The target is a DUF4174 domain-containing protein from Vibrio.

Target sequence: MSRILLLLLCLLPLKGHSFPNSGYAWSHRSIIYFSPQRDEYVERFLLEALMNECDLKKRDIVTLVITEDGDSEPPWVKEHFDLGVLFNLFQIHSQQHTAVLIDKDGQEKLRWGKKTNWQTLKQVIDNTDLGKQEKKRRKDPCSI

Starting binder: MRVSFMKIFREVFKFFNELQEGADEESRQEEKRFVIYLLTELHYAEQNGEDLEEAAEEELRRLRKASPRFRRFILEEMERQRR

Co-folded model of the target and the binder:
């Protein structure tokens, strides 16, 4: 009886049972910026990410840009991966600028358009349980 | 001949795209997210000055432990590169 029940439980489709995102803390957070092409909005995003580099690094945030026409930042991503998979995975509408924030638990926490509100992004992260604990341990705020 | 873990990682990504059939939609989305997180973990390692091949080897090792399906595929790709 119990052996058969245990075997049946092992056969049930369980979300994330073979993947580490259930209860797993990733070493990083991600911003993925989706665009139709590498345009002025992408360049603005990249410049603004550099301007906010300290706050991003303190929160272990990496940025990825991918475009519908097959470009990426960093460039090695397009060289090794099918970027269309990412568009489908996040259900990104064609010809739109869409960005997503993925937290260390693998969950999407914020989604936005062309313009990034860096203060809102920081608040979203810092108000999570993990973000609050990380903020308590930070002793050196970014300058200015 | 040395094994290229970045090349194996690329083949894992292609293989994953082919496995979307037959699974329920929620399970497929979680598997896709996990593979994408492996990609962004490589990027994080690179930004911290780590070697991409070493980072790819580590993430493939974690994937082999987490998934018997990918374990078999990765081991076969490693053997193919040695031929």
């Amino acid at each position: 009886m119990s052996r058969i029940l245990l075997l049946l439980l092992c056969l049930l489709p369980l979300k994330g049972h073979s993947f580490p995102n259930s209860g797993y803390a990733w070493s990083h957070r991600s911003i993925i910026y989706f665009s139709p092409q590498r345009d002025e909005y992408v360049e603005r995003f990249l410049l603004e990410a550099l301007m906010n580099e300290c706050d991003l690094k303190k929160r272990d945030i990496v940025t990825l840009v991918i475009t519908e026409d097959g470009d990426s930042e960093p460039p090695w991503v397009k060289e090794h991966f099918d970027l269309g998979v990412l568009f489908n995975l996040f259900q990104i509408h064609s010809q739109q600028h869409t960005a997503v924030l993925i937290d260390k638990d693998g969950q999407e926490k914020l989604r936005w358009g062309k313009k990034t509100n860096w203060q809102t992004l920081k608040q979203v992260i810092d108000n999570t349980d993990l973000g609050k604990q990380e903020k308590k341990r930070r002793k050196d705020p970014c300058s200015i | 001949m040395r094994v290229s873990f970045m090349k194996i990682f690329r083949e894992v990504f292609k293989f994953f795209n082919e496995l979307q059939e037959g699974a329920d939609e929620e399970s497929r989305q979680e598997e896709k997210r996990f593979v994408i997180y492996l990609l962004t973990e490589l990027h994080y390692a690179e930004q911290n000055g780590e070697d991409l091949e070493e980072a790819a080897e580590e993430e493939l090792r974690r994937l082999r432990k987490a998934s018997p399906r990918f374990r078999r595929f990765i081991l076969e790709e490693m053997e193919r590169q040695r031929r």

All structures and rankings here come from computed predictions of the interface, and no affinity has been measured.

## Variant 1: positions 10 and 62

The binder takes tyrosine in place of Arg10 and leucine in place of Arg62, and ranks far worse than its parent, the starting design. In the parent, Arg10 lies against target His80 and Arg62 hydrogen-bonds to target Tyr24. The variant cannot be placed reliably on the target, so there are no new contacts to explain the drop.

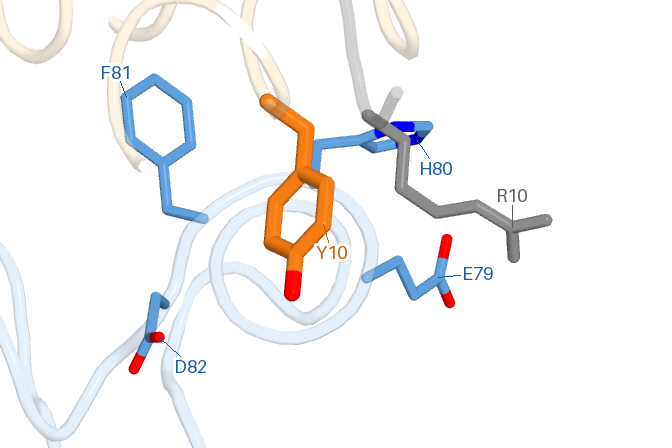
Tyrosine in place of Arg10 near target His80 and Phe81, with the old side chain gray, the new one orange and target residues blue. In every panel, a dashed line is a polar contact in that particular model; only those that persist from model to model count as bonds in the text.

## Variant 2: positions 36 and 43

With valine in place of Ile36 and leucine in place of His43, predicted affinity increases. The binder shifts, and position 36 keeps target Phe90 while exchanging Leu86 and Leu89 for Trp26 and Ile102. Leu43 gives up the histidine's hydrogen bond to the target's Thr63 backbone, but adds Leu64 to its contacts with Val62, Pro74 and Trp76. A nonpolar side chain plausibly suits this hydrophobic patch, though either replacement could account for the gain. This variant becomes the parent.

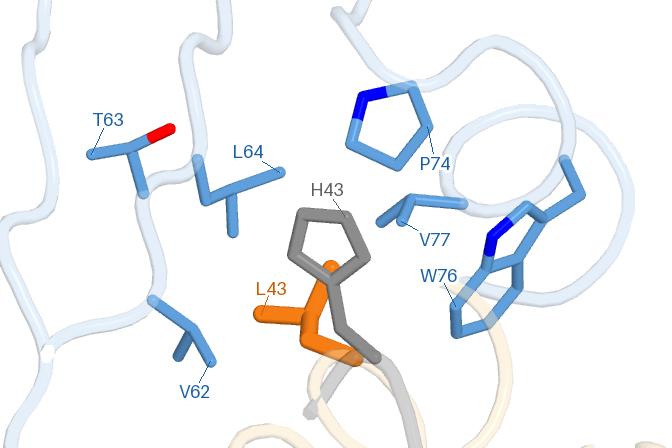
Leucine in place of His43, among target Val62, Leu64, Pro74 and Trp76.

## Variant 3: positions 6 and 47

Asparagine in place of Met6, with serine in place of Gln47, ranks worse. Met6 lies against target Trp76 and His80, whereas Asn6 only hydrogen-bonds to His80. The shorter Ser47 loses target Val62, and binder Arg10 leaves His80. One hydrogen bond apparently does not repay the lost packing.

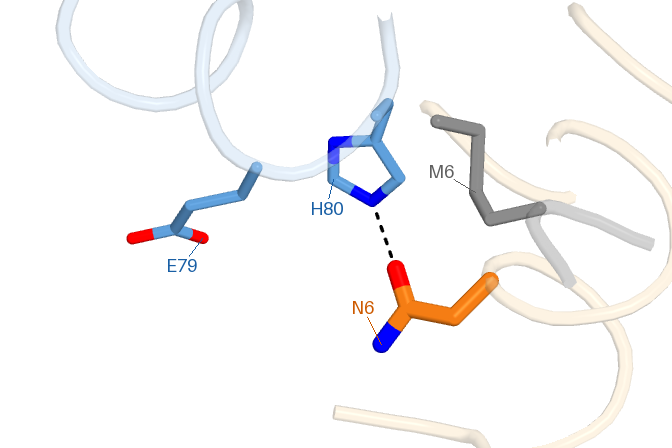
Asparagine in place of Met6 near target His80, with the old binder overlaid on the new pose.

## Variant 4: positions 35 and 66

Leucine in place of Val35 and glutamate in place of Ala66 leave predicted affinity about the same. Position 35 touches target Leu89 either way, while Glu66 keeps target Pro20 and loses Phe19. The larger side chains find no new partners, and the parent stays.

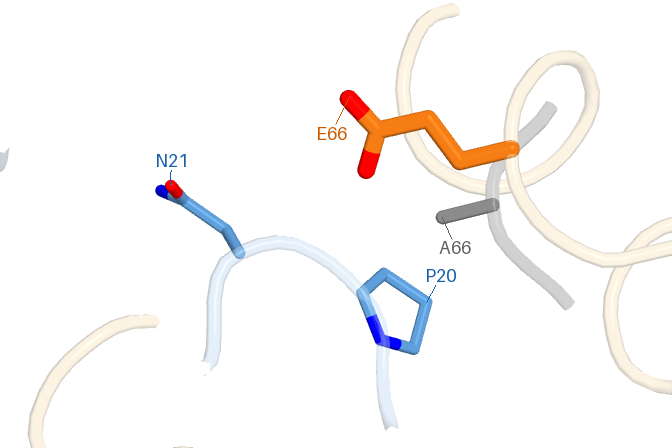
Glutamate in place of Ala66 near target Pro20 and Asn21, with the old binder overlaid on the new pose.

## Variant 5: positions 62 and 66

Pairing isoleucine in place of Arg62 with glutamate in place of Ala66 barely changes the ranking. Neither side chain at 62 holds a steady target contact, and Glu66 now keeps target Phe19 rather than Pro20. This part of the binder's third helix seems to contribute little.

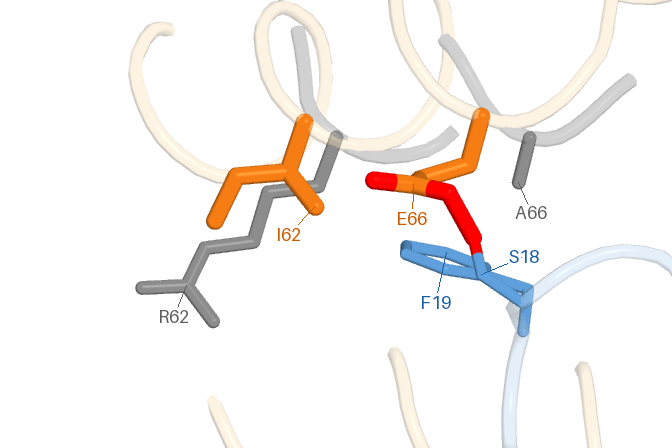
Isoleucine in place of Arg62 and glutamate in place of Ala66 near target Ser18 and Phe19, with the old binder overlaid on the new pose.

## Variant 6: positions 41 and 62

With aspartate in place of Glu41 and glutamate in place of Arg62, the design ranks level with the parent. Asp41 still touches target His28, but exchanges the hydrogen bond there for a salt bridge with target Arg3. Glu62 reaches target Ile4. The gains and losses may simply cancel, and neither replacement is kept.

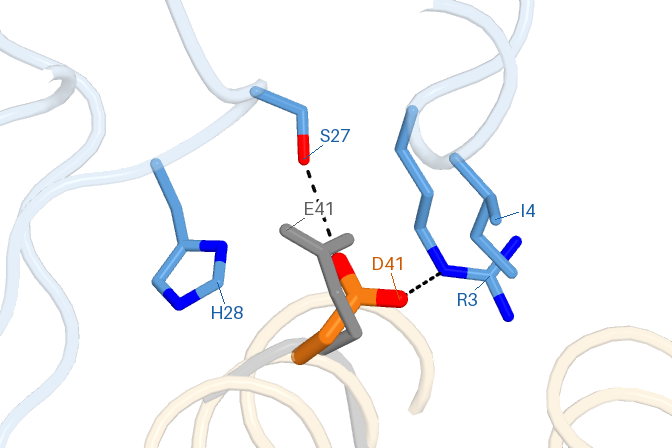
Aspartate in place of Glu41, near target Arg3, Ser27 and His28.

## Variant 7: positions 39 and 46

Tyrosine in place of Leu39 and lysine in place of Glu46 bring a large decrease in predicted affinity. Both keep their target partners: Phe81 and Leu86 for position 39, Trp76 for position 46. However, the pose moves, and binder Met6 and Leu42 both lose Trp76. The bulky tyrosine may crowd the interface, though the charge reversal could also be responsible.

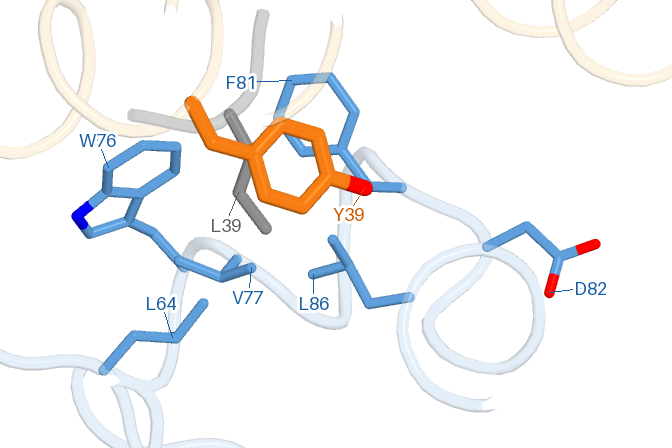
Tyrosine in place of Leu39, near target Trp76, Phe81 and Leu86.

## Variant 8: positions 9 and 37

Given alanine in place of Phe9 and glycine in place of Tyr37, the binder ranks far better. Ala9 still meets target Phe81, while Gly37 only grazes target Trp26 and loses the tyrosine's contact with Phe19. As the binder repositions, its Phe16 gains target Leu89, its Arg33 gains Gln107, and its Thr40 hydrogen-bonds to Ser30. Glycine usually destabilizes a helix, but removing two rings may let these helices seat better. The credit belongs to the pair, and this variant becomes the parent.

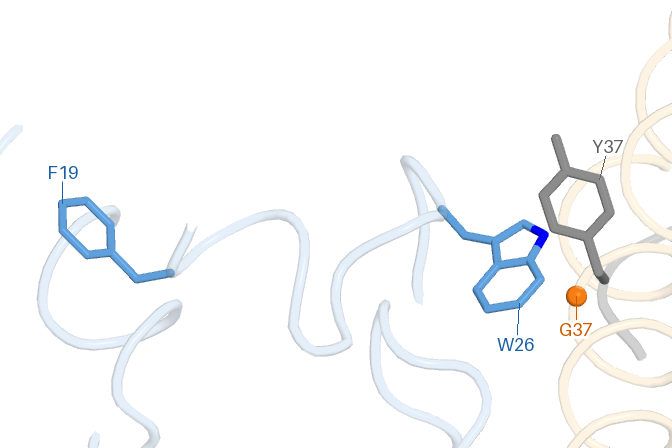
Glycine in place of Tyr37, near target Phe19 and Trp26.

## Variant 9: positions 42 and 73

Predicted affinity decreases sharply with valine in place of Leu42 and tryptophan in place of Phe73. Val42 touches target Trp76 instead of Phe81, and binder Ala9 loses Phe81 too, which may be costly. Position 73 has no lasting target contact before or after, so any effect there is probably through the binder's own fold.

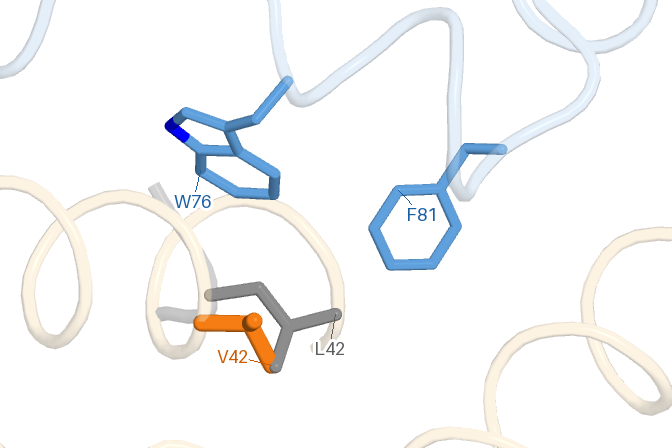
Valine in place of Leu42, near target Trp76 and Phe81.

## Variant 10: positions 33 and 38

The variant with phenylalanine in place of both Arg33 and Leu38 ranks worse. Phe33 keeps target Trp26, adding a backbone hydrogen bond, and trades Gly106 and Gln107 for Phe19, Pro20 and Asp105. Position 38 merely brushes Trp26 in both designs. Elsewhere, binder Phe16 loses target Leu89 and binder Leu39 loses Leu64, which may outweigh the new aromatic packing.

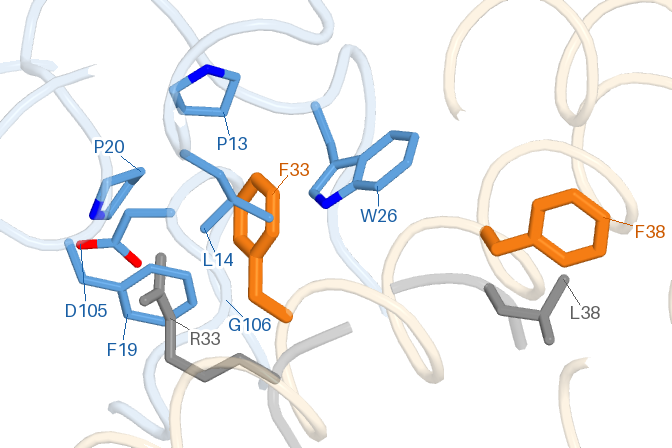
Phenylalanine in place of Arg33 and Leu38, near target Phe19, Pro20, Trp26 and Asp105.

## Variant 11: positions 43 and 62

Lysine in place of Leu43 and glutamate in place of Arg62 decrease predicted affinity. Lys43 retains the leucine's partners and hydrogen-bonds to the target's Thr63 backbone, as histidine did, but brings a charge among nonpolar residues. Glu62 loses the arginine's hydrogen bond to the target's Ala25 backbone. Either could matter, although lysine fits the idea that position 43 prefers hydrophobicity to a hydrogen bond.

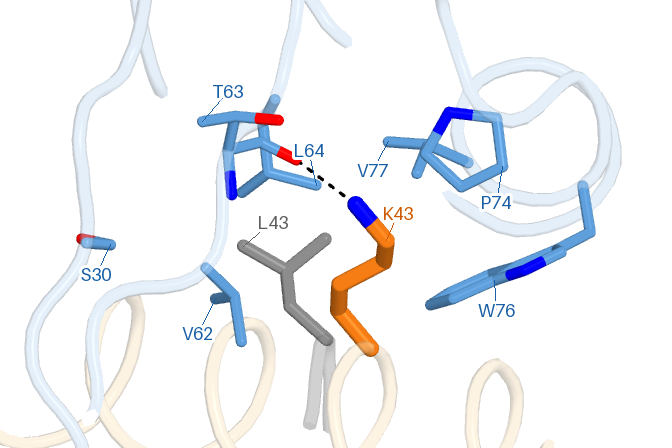
Lysine in place of Leu43, near target Val62, Thr63, Leu64 and Trp76.

## Variant 12: positions 16 and 17

With valine in place of Phe16 and glutamine in place of Asn17, the ranking holds steady. Val16 still rests on target Leu89 and Gln17 on target Val85. This end of the first helix appears to tolerate modest changes, and the parent is retained.

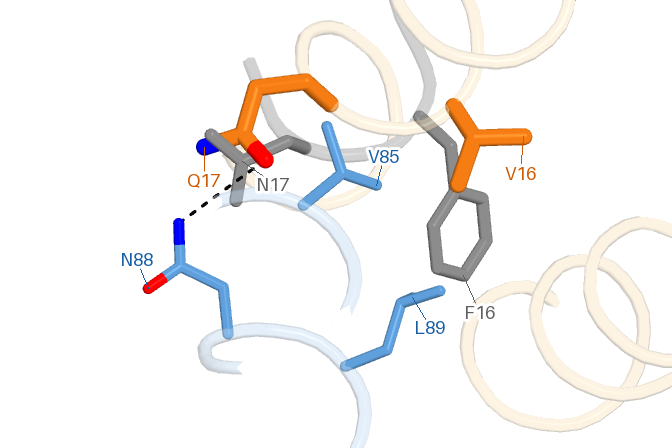
Valine in place of Phe16 and glutamine in place of Asn17, near target Val85 and Leu89.

## Variant 13: positions 47 and 59

Leucine in place of both Gln47 and Glu59 gives a design that ranks worse. Position 47 hardly reaches target Val62 either way. Leu59 cannot make the glutamate's hydrogen bond to target Trp26, and binder Arg62 loses its bond to the target's Ala25 backbone. The likely cost is polar contacts given up with little packing in return.

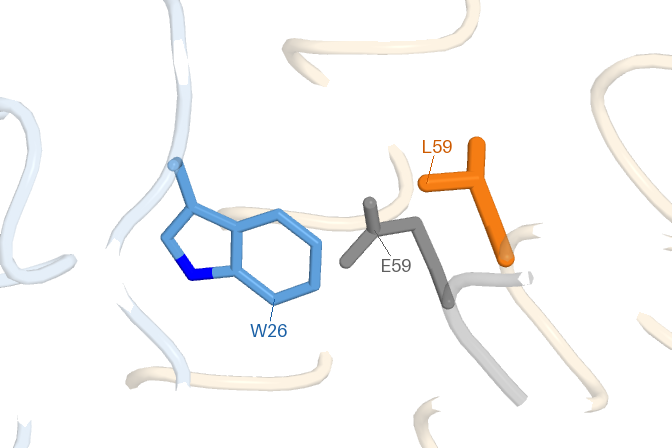
Leucine in place of Glu59, beside target Trp26.

## Variant 14: positions 16 and 33

Combining valine in place of Phe16 with phenylalanine in place of Arg33 leaves predicted affinity essentially unchanged. Val16 only skims target Leu89, while Phe33 spreads across target Pro20, Tyr24, Trp26, Asp105 and Gly106. The parent stays. Since Phe33 is tolerated here, suspicion for variant 10 falls on Phe38, though the comparison does not isolate it.

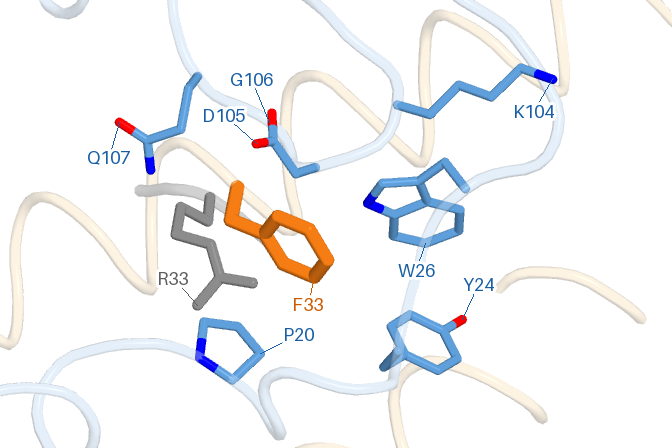
Phenylalanine in place of Arg33, near target Pro20, Tyr24, Trp26 and Asp105.

## Variant 15: positions 17 and 44

The binder ranks far worse with leucine in place of both Asn17 and Tyr44. Leu17 keeps target Val85. Tyr44 spans target His28 and Val62, but Leu44 reaches only His28, and binder Thr40 loses its hydrogen bond to target Ser30. The ring may help hold the second helix in position.

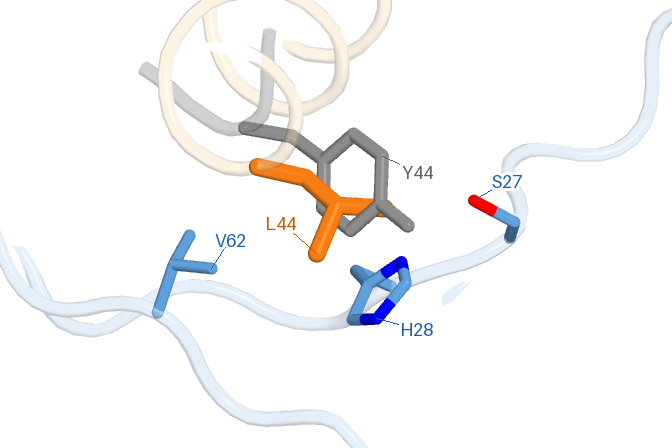
Leucine in place of Tyr44, near target Ser27, His28 and Val62.

## Variant 16: positions 6 and 34

With glutamate in place of Met6 and valine in place of Phe34, predicted affinity decreases greatly. Met6 packs against target His80 and Phe81, while Glu6 scarcely meets His80. Val34 touches target Phe19 instead of Trp26, and the binder shifts. Two contacts with aromatic surfaces weaken together, and as in variant 3, a polar residue at position 6 accompanies a decline.

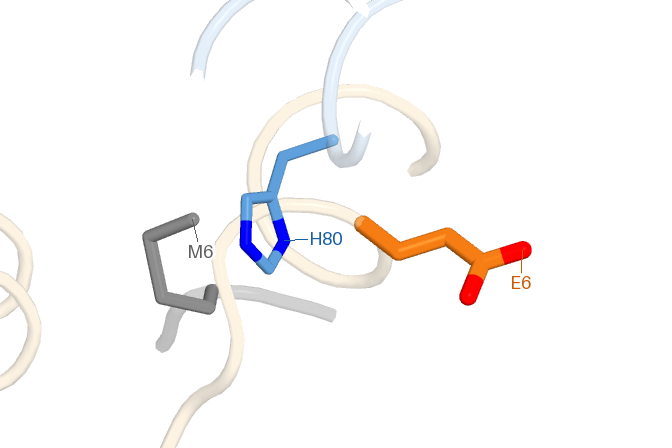
Glutamate in place of Met6 near target His80, with the old binder overlaid on the new pose.

## What the predictions favor

The best design is variant 8, which carries Ala9, Val36, Gly37 and Leu43 and ranks far better than the start.

Final binder: MRVSFMKIAREVFKFFNELQEGADEESRQEEKRFVVGLLTELLYAEQNGEDLEEAAEEELRRLRKASPRFRRFILEEMERQRR

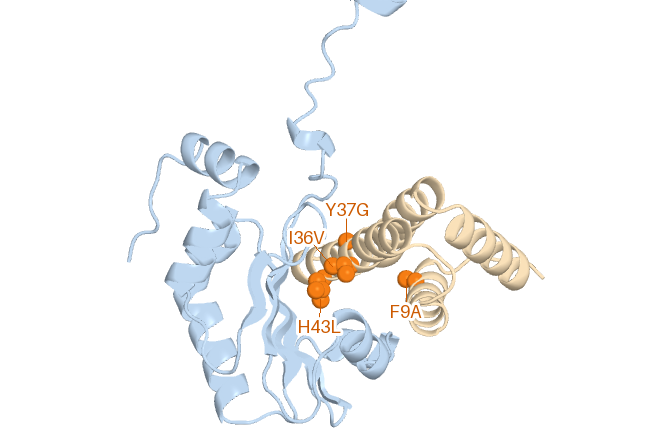
The final complex, with the target pale blue, the binder pale orange and side chains that differ from the start as orange spheres.

Because replacements come in pairs, preferences at single positions remain inferences. The predictions favor a hydrophobic center on the binder's second helix: valine at 36 against target Phe90 and Ile102, and leucines at 39, 42 and 43 against target Leu64, Phe81, Val62 and Trp76. They also favor methionine at 6 beside target His80 and Phe81, aromatic rings at 34 and 44, and small residues at 9 and 37 together.

Polar side chains line the target's Ala25 to Ser30 stretch, where binder Thr40, Glu41, Glu59 and Arg62 form hydrogen bonds. Binder positions 16, 33 and 66 are more forgiving. The predictions disfavor variants with polar residues at 6, lysine at 43 or 46, added bulk at 39, smaller side chains at 34, 42 or 44, or leucine at 59.